# Side-chain changes in a minibinder against a cyanobacterial type 11 methyltransferase

The starting design was a 68-residue minibinder that laid its first helix across the β-strands of a type 11 methyltransferase from Cyanobacteriota.

Starting design: MKKRKLIGTYSINFKKDKEQILNIAMVLLENGYPDVELDQEPIEDPETGEIIGVEVKVYKVTDEDEEE

Target, possibly one domain of the full protein: MTTNTIYSAYDSFARVMNEDWGTEDSEAVLPDVEALFLKHLPQQSSILDLCCGTGHLARKLQDKGYQVTGIDGSSELLRYARDNAPQSKFIVDDARYFKLPASFNGVISTNYGLNHITKLEELTWVFQNVYTTLLSNGLFVFDLRLDKFYKKDNWNNSLIGNVQDEYAWALKRIYNPEEKIGNIYITIFELTNNNWKRSDLTWSVKGYDLEEVIFALQTVGFKNINYYNQEDISAHTKEANILYFVCHK

A model of the two together, with the target as the first chain:
């Protein structure tokens, strides 16, 4: 696999994320972000959007008057993010390895970006990096899909897709419950120069358990760790498939 | 010794047959996309010679004379 092949596949996928998914995904999480995160921050707070993708959430936070910095590992996603949220700052970096000084009142990571960290040790590095860049009494909120989410029939062994005038995408999702690793196989066609350009990529996700995530957060030094059912944030339950975690420095 | 078995042929007019490319993407994923190849040939308007679509042939690639 060459560097050009990797970037080409991500470029086509970045278009799909920006045009097909980004608005709906950010609109879906915004009420929860307001309730769990924003109402507990000073007005016009400095916020890090970790794994910010195409910047649709960052734009909504920017429009509310917050000072937003976004980090994502994909330069192609951040090209869209800079257009979508032109008053925000965007840094191409890996969540596992980024180093920023204490700078932010809050760090937010939504839409399951952290599930792509497939080793608990590396997720713990992410938590350490967040802890370091939070100001005293800073707030960290993120979501995760848990192991039992990936076991469900509507995710595991599913095949879905969509088509637009100049592109199509399909993906197949397979979960290995013994390793707790999901693989997402993606094919994208983009119409260019009277030909359908094919791009293929594979993503991996980890189906974490609640207890190991809490332990990792505690080991890093986070306090007052709470979790909420994404389908109903008024419910505090270990039985949820998808959780928001709310943590304090 | 790679062999190719034709598994589908699709004629796709750029303006009206866009769903066919989605069908091809799904065929790729069902057949293990590293082992699937596509050939595309232009379809021309017989009056103008303008390219109005593509014919896509989808092949499963196998080693030697394996059974499917």
């Amino acid at each position: 696999m060459t560097t050009n092949t990797i970037y080409s596949a991500y470029d086509s996928f970045a278009r799909v994320m920006n045009e097909d998914w980004g608005t709906e995904d950010s609109e879906a999480v915004l009420p929860d972000v307001e309730a769990l995160f924003l109402k507990h921050l000073p007005q016009q707070s400095s916020i890090l959007d970790l794994c910010c993708g195409t910047g649709h959430l960052a734009r909504k936070l920017q429009d509310k008057g917050y000072q937003v910095t976004g980090i994502d590992g994909s330069s192609e996603l951040l090209r869209y993010a800079r257009d979508n949220a032109p008053q925000s700052k965007f840094i191409v970096d890996d969540a596992r390895y980024f180093k920023l000084p204490a700078s932010f009142n809050g760090v937010i990571s939504t839409n399951y970006g952290l599930n792509h960290i497939t080793k608990l040790e590396e997720l713990t590095w992410v938590f350490q990096n967040v802890y370091t860049t939070l100001l005293s009494n800073g707030l960290f909120v993120f979501d995760l899909r848990l192991d039992k989410f990936y076991k469900k029939d509507n995710w595991n062994n599913s095949l879905i897709g969509n088509v637009q005038d100049e592109y199509a995408w399909a993906l197949k999702r397979i979960y290995n419950p013994e390793e707790k690793i999901g693989n997402i196989y993606i094919t994208i066609f983009e119409l260019t120069n009277n030909n359908w350009k094919r791009s293929d990529l594979t993503w991996s996700v980890k189906g974490y358990d609640l207890e190991e995530v809490i332990f990792a957060l505690q080991t890093v030094g986070f306090k007052n760790i709470n979790y909420y059912n994404q389908e109903d944030i008024s419910a505090h339950t270990k039985e949820a498939n998808i959780l928001y975690f709310v943590c304090h420095k | 010794m790679k062999k190719r078995k034709l598994i589908g042929t699709y004629s796709i007019n750029f303006k009206k047959d866009k769903e066919q490319i989605l069908n091809i993407a799904m065929v790729l994923l069902e057949n293990g996309y590293p082992d699937v190849e596509l050939d595309q040939e232009p379809i021309e308007d017989p009056e103008t010679g303008e390219i109005i679509g593509v014919e896509v042939k989808v092949y499963k690639v196998t080693d030697e004379d394996e059974e499917e």

All structures and effects below came from a structure prediction model, and real binding may differ.

Along the binder's helix, I21, I24, A25 and L28 gathered around target F189, while L22, M26, L29 and E30 covered target L159 to V163. Binder K18 formed a salt bridge with target D165. Beyond the helix, binder Y33, V36 and Q40 made hydrogen bonds along the target stretch from W196 to T202. Each new design was made from the best one so far, called the working design, and compared with it. All changes were in the binder.

## L22→W and I51→N

With L22→W in the helix and I51→N in a loop, the design ranked far lower than the start. Leucine had rested against target G161, N162 and V163, and isoleucine against target N194. The new design could not be placed reliably. Tryptophan may have been too bulky to lie against the strand, although the loop change could also have contributed.

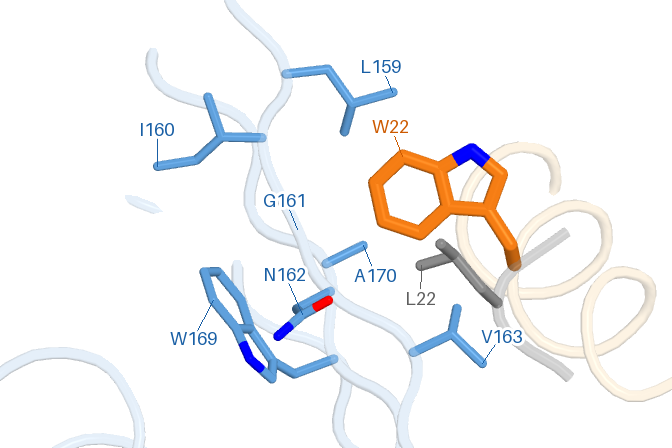
L22→W beside target G161, N162 and V163, with the old side chain in gray, the new one in orange and target residues in blue. The close-ups each come from a single predicted structure, whose polar contacts are dashed; the text counts only contacts that most of the models share.

## M26→L and V36→N

Combining M26→L in the helix with V36→N in the following loop was predicted to be advantageous. Leucine kept methionine's contact with target L159 and exchanged target I160 for A170. Asparagine preserved the backbone hydrogen bond to target R198 and added one through its side chain, which valine cannot do. Nearby, the backbone of binder P34 also bonded to R198 and binder Y33 reached target I186, while binder L29 lost target T187. A firmer hold on the arginine plausibly helped, though neither change was tested alone. Both were carried into the working design.

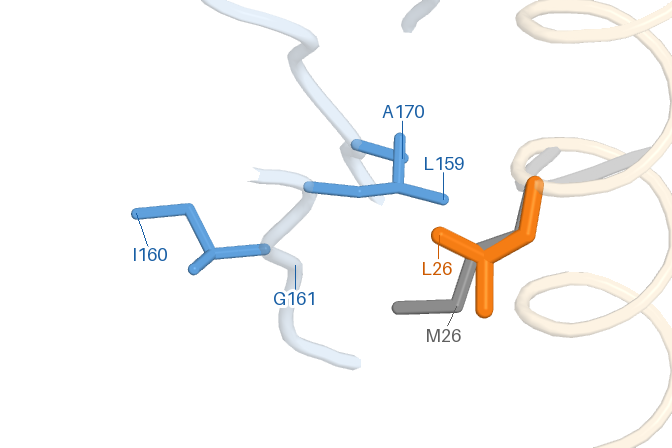
M26→L with target L159, I160, G161 and A170.

## I21→A and L26→Y

The helix changes I21→A and L26→Y gave a much lower predicted affinity. Alanine still faced target F189 and W196, but a methyl group offers these rings far less surface than isoleucine. Tyrosine extended leucine's contacts to target I160 and G161 and hydrogen-bonded to the G161 backbone. Thinner packing at position 21 may have outweighed that wider reach.

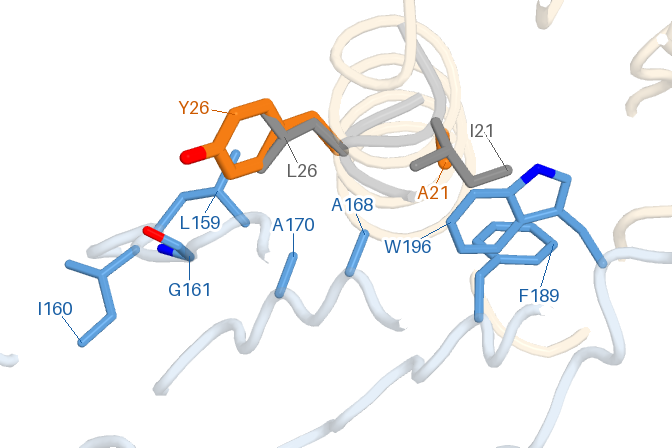
I21→A and L26→Y among target L159, G161, F189 and W196.

## I12→W and L22→M

A design carrying I12→W in the first strand and L22→M in the helix was expected to be a much weaker binder. Tryptophan settled against target W196, which isoleucine had only grazed, and methionine met the same target residues as leucine, G161 to V163. These contacts did not explain the decline.

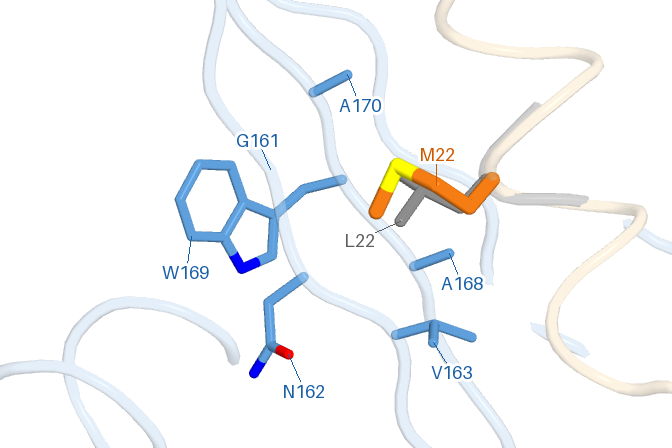
L22→M next to target G161, N162 and V163.

## I21→V and L22→V

When I21→V and L22→V shortened adjacent helix side chains, the modelled interface deteriorated severely. The original residues had covered target F189 and W196 and the target strand from G161 to V163; with the valines, no dependable placement emerged. Valine has less reach and a lower helix propensity than either, so hydrophobic character alone was probably insufficient here.

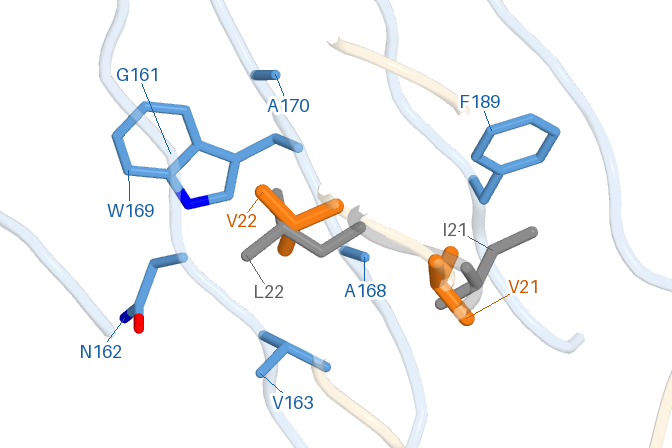
I21→V and L22→V with target G161, V163, A168 and F189.

## N13→D and Y33→W

Predicted affinity was higher with N13→D in the first strand and Y33→W in the loop after the helix. Position 13 had no lasting contact with the target in either form. Tryptophan stayed against target Y185 and D200, gave up tyrosine's contact with target I186, and replaced hydrogen bonds to the target backbone at I186 and L201 with one to T187. A broad ring that can still donate a hydrogen bond may suit this partly polar patch, but an indirect effect of the aspartate could not be excluded. The working design took on both changes.

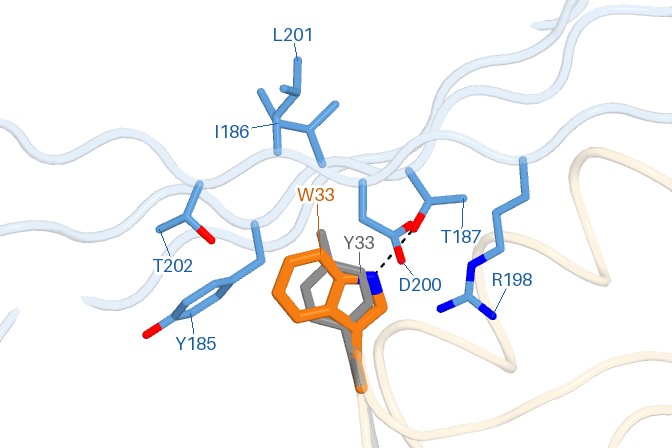
Y33→W near target Y185, I186, T187 and D200.

## I21→V and N36→Y

Together, I21→V in the helix and N36→Y in the loop were predicted to be highly damaging. Valine retained target F189 and W196 and also touched target A168. Tyrosine kept only the backbone hydrogen bond to target R198. Binder P34 also lost its bond to R198, and binder E30 lost a salt bridge to target K172. The looser hold on the arginine was a likely contributor, perhaps alongside the smaller side chain at position 21.

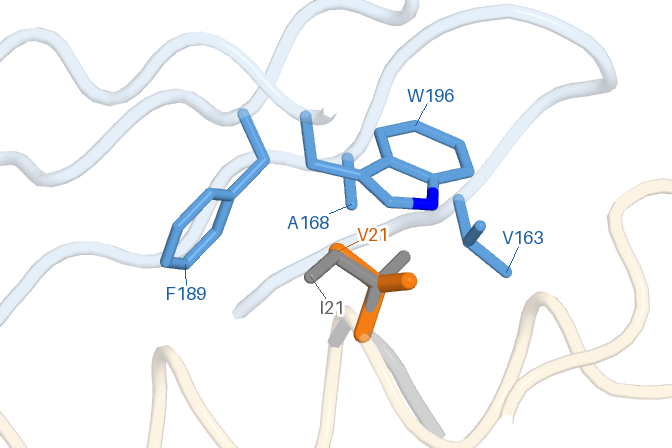
I21→V among target V163, A168, F189 and W196.

## N36→S and E37→V

The design with N36→S in the loop and E37→V in the second strand ranked lower. Serine maintained the backbone hydrogen bond to target R198 but lacked asparagine's side-chain bond, possibly because it was too short. Position 37 only brushed R198 before and after, so the missing bond was the simpler explanation, although removing a negative charge near the arginine may also have mattered.

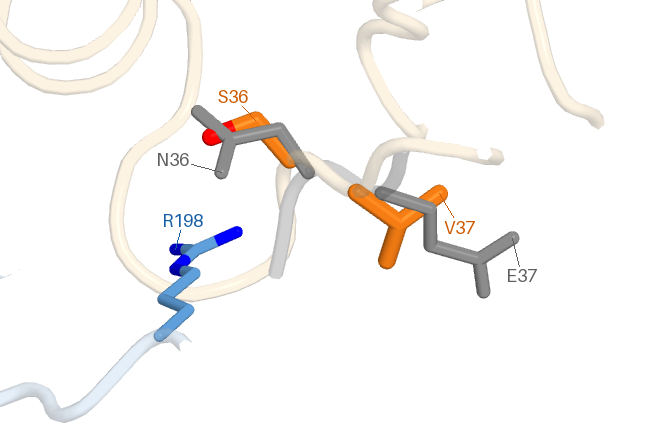
N36→S and E37→V beside target R198.

## K18→H and L22→K

Introducing K18→H and L22→K into the helix was expected to give a weaker binder. Histidine touched target D165 without forming lysine's salt bridge, consistent with its shorter, mostly neutral side chain. The new lysine at position 22 remained against target G161 and N162. Neither position now contacted target V163, suggesting a combined cost in charge pairing and nonpolar packing.

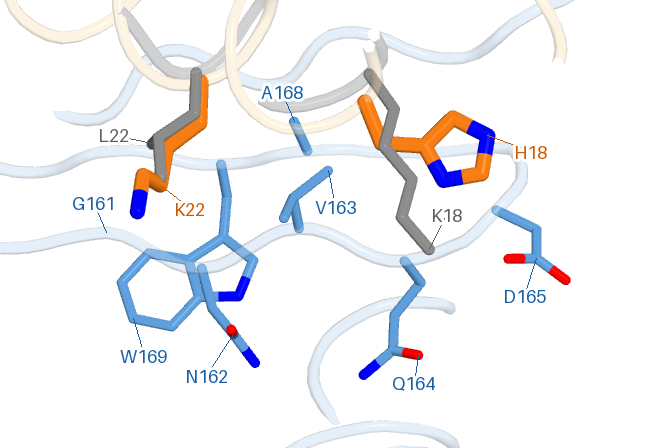
K18→H and L22→K along target G161 to D165.

## L28→I and L29→E

Late in the helix, L28→I and L29→E lowered predicted affinity sharply. Binder L28 had lain against target F189 and R198, and binder L29 among target L159, A170, L171, K172 and Y185. The prediction gave no trustworthy arrangement for the new pair. Burying a carboxylate in that largely nonpolar site would probably be costly, and β-branched isoleucine may have fitted poorly beside it.

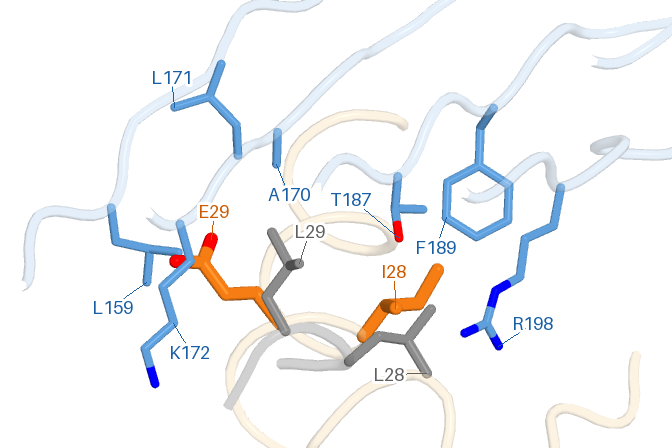
L28→I and L29→E laid onto the earlier design's pose, with target L159, A170, K172, F189 and R198.

## I21→Y and I51→F

The aromatic changes I21→Y in the helix and I51→F in a loop produced a design that ranked far lower. Tyrosine still met target F189 and W196, but phenylalanine did not sustain isoleucine's contact with target N194. Elsewhere, binder F14 left target L191, and binder P34 and Q40 lost hydrogen bonds to target R198 and N195, respectively. Such scattered losses suggested that the larger rings had shifted the binder's seating.

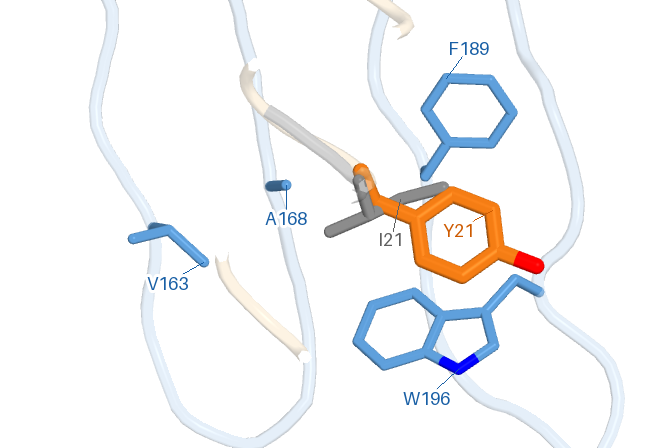
I21→Y with target V163, A168, F189 and W196.

## L22→K and L28→Y

The modelled interface deteriorated greatly with the helix changes L22→K and L28→Y. The leucines had covered target G161 to V163 and target F189 and R198, respectively, and without them the binder's position was uncertain. A charge at one site and a large ring at the other may each have disturbed the helix's nonpolar face.

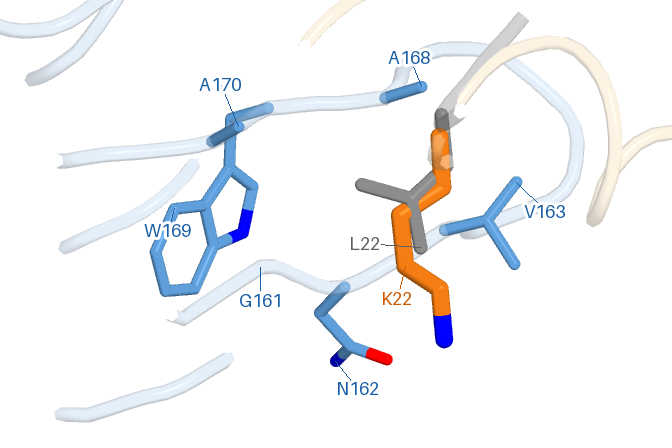
L22→K beside target G161, N162, V163 and A168.

## E30→L and P34→Q

Pairing E30→L in the helix with P34→Q in the loop was predicted to be very damaging. Leucine kept glutamate's contact with target L159 but could not form its salt bridge to target K172. Glutamine only skimmed target R198 and D200, and both the backbone bond from position 34 and the side-chain bond from binder N36 to R198 disappeared. Binder W33 gained a backbone bond to R198 and contact with target L201. Proline's rigidity may have been holding the loop in a more favorable shape.

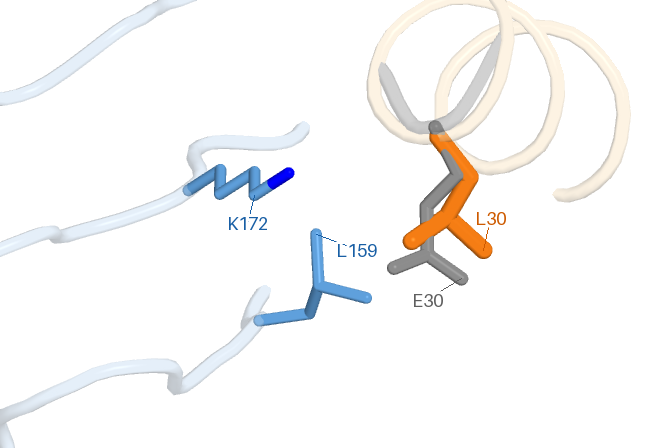
E30→L with target L159 and K172.

## I12→L and L26→F

The changes I12→L in the first strand and L26→F in the helix were predicted to be tolerated, leaving the rank about the same. Position 12 remained at the fringe of target W196. Phenylalanine kept target L159 and A170 and added I160 and G161, while binder L22 lost target V163 and binder E30 lost its salt bridge to target K172. Gains and losses may have balanced, and neither change was carried forward.

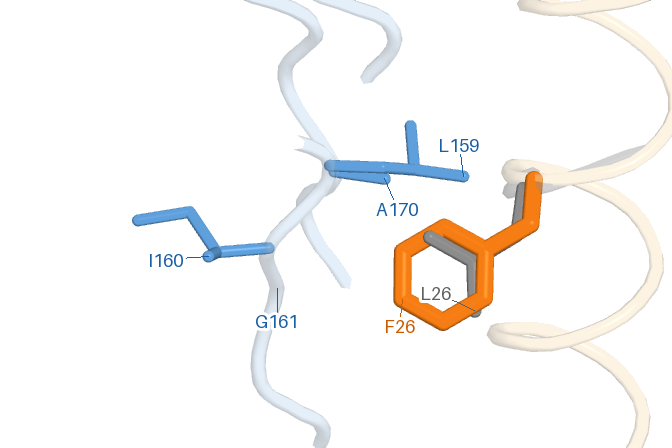
L26→F among target L159, I160, G161 and A170.

## E30→N and W33→F

A much weaker binder was expected from E30→N in the helix and W33→F in the loop. Asparagine left target L159 and reduced the salt bridge with target K172 to a hydrogen bond. Phenylalanine lay against target Y185, I186 and D200 but had no donor to replace tryptophan's bond to target T187. Binder L29 gained contact with T187, whereas binder L22 lost target V163 and binder P34 lost its bond to target R198. The combined loss of polar anchoring was a plausible cause.

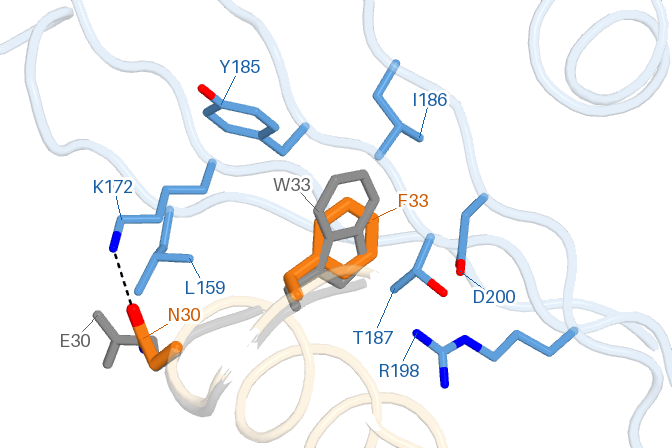
E30→N and W33→F near target K172, Y185, T187 and D200.

## E30→W and W33→N

With E30→W in the helix and W33→N in the loop, predicted affinity was far lower. Glutamate had paired with target K172, and tryptophan had engaged target Y185, T187 and D200. No convincing complex was obtained for the new design. Asparagine probably could not replace the ring's broad surface, and tryptophan at position 30 offered bulk in place of a complementary charge.

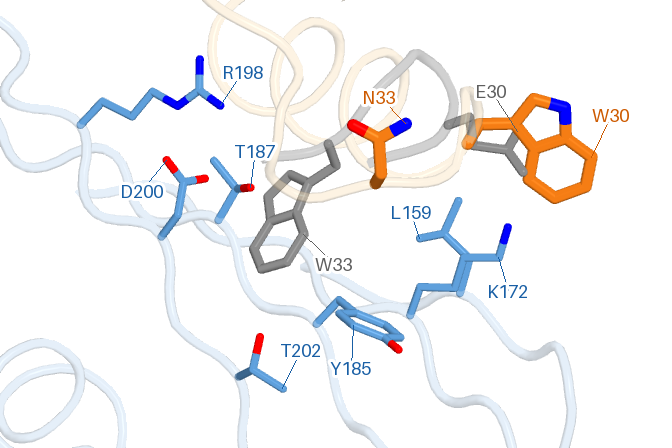
E30→W and W33→N with target L159, K172, Y185 and T187.

## N36→Y and Q40→E

The design combining N36→Y in the loop with Q40→E in the second strand ranked far lower. Asparagine had bonded to target R198, and glutamine to target N195 and the backbone of target W196. The new binding geometry was too uncertain to assign contacts. Glutamate lacks glutamine's amide donor, and tyrosine had earlier failed to reproduce the side-chain bond to R198, so both anchors may have been compromised.

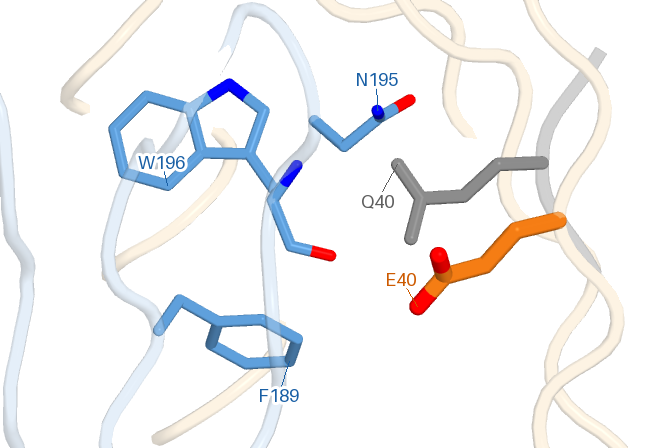
Q40→E beside target F189, N195 and W196.

## Final design: N13→D, M26→L, Y33→W and V36→N

The best design overall carried N13→D, M26→L, Y33→W and V36→N. It ranked far higher than the start, and its interface was predicted with confidence.

Final design: MKKRKLIGTYSIDFKKDKEQILNIALVLLENGWPDNELDQEPIEDPETGEIIGVEVKVYKVTDEDEEE

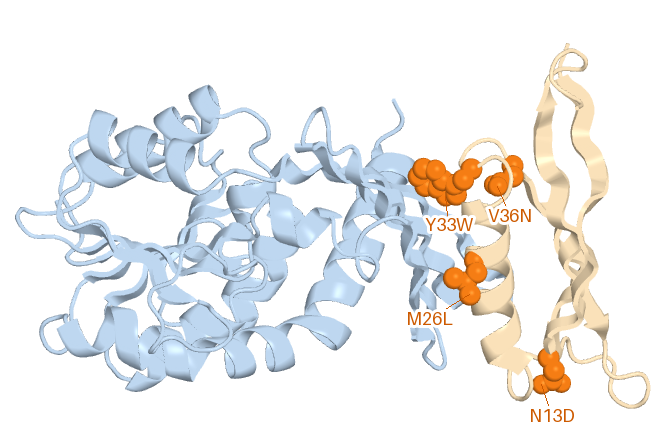
The final complex, with the target in pale blue, the binder in pale orange and side chains that differ from the start as orange spheres.

## What the predictions favored

Because changes came in pairs, preferences at single positions remained inferences. The predictions favored a helix with medium-sized aliphatic side chains facing the target's strands: binder I21 against target F189 and W196, L22 along target G161 to V163, L28 against target F189 and R198, and L29 near target L159 and A170. Every design that altered one of these ranked lower, even with conservative replacements. Binder position 26 was more accommodating, accepting leucine or phenylalanine. Binder K18 and E30 supplied charges complementary to target D165 and K172, although the latter salt bridge was lost in one tolerated design.

Beyond the helix, the favored binder had a large aromatic hydrogen-bond donor, W33, against target Y185, T187 and D200. It held target R198 through the backbone of P34 and both the backbone and amide of N36, and it engaged target N195 and W196 through Q40. The predictions argued against shrinking, enlarging or charging the helix's aliphatic core, and against giving up the loop's hydrogen bonds to target R198, even where new contacts appeared elsewhere.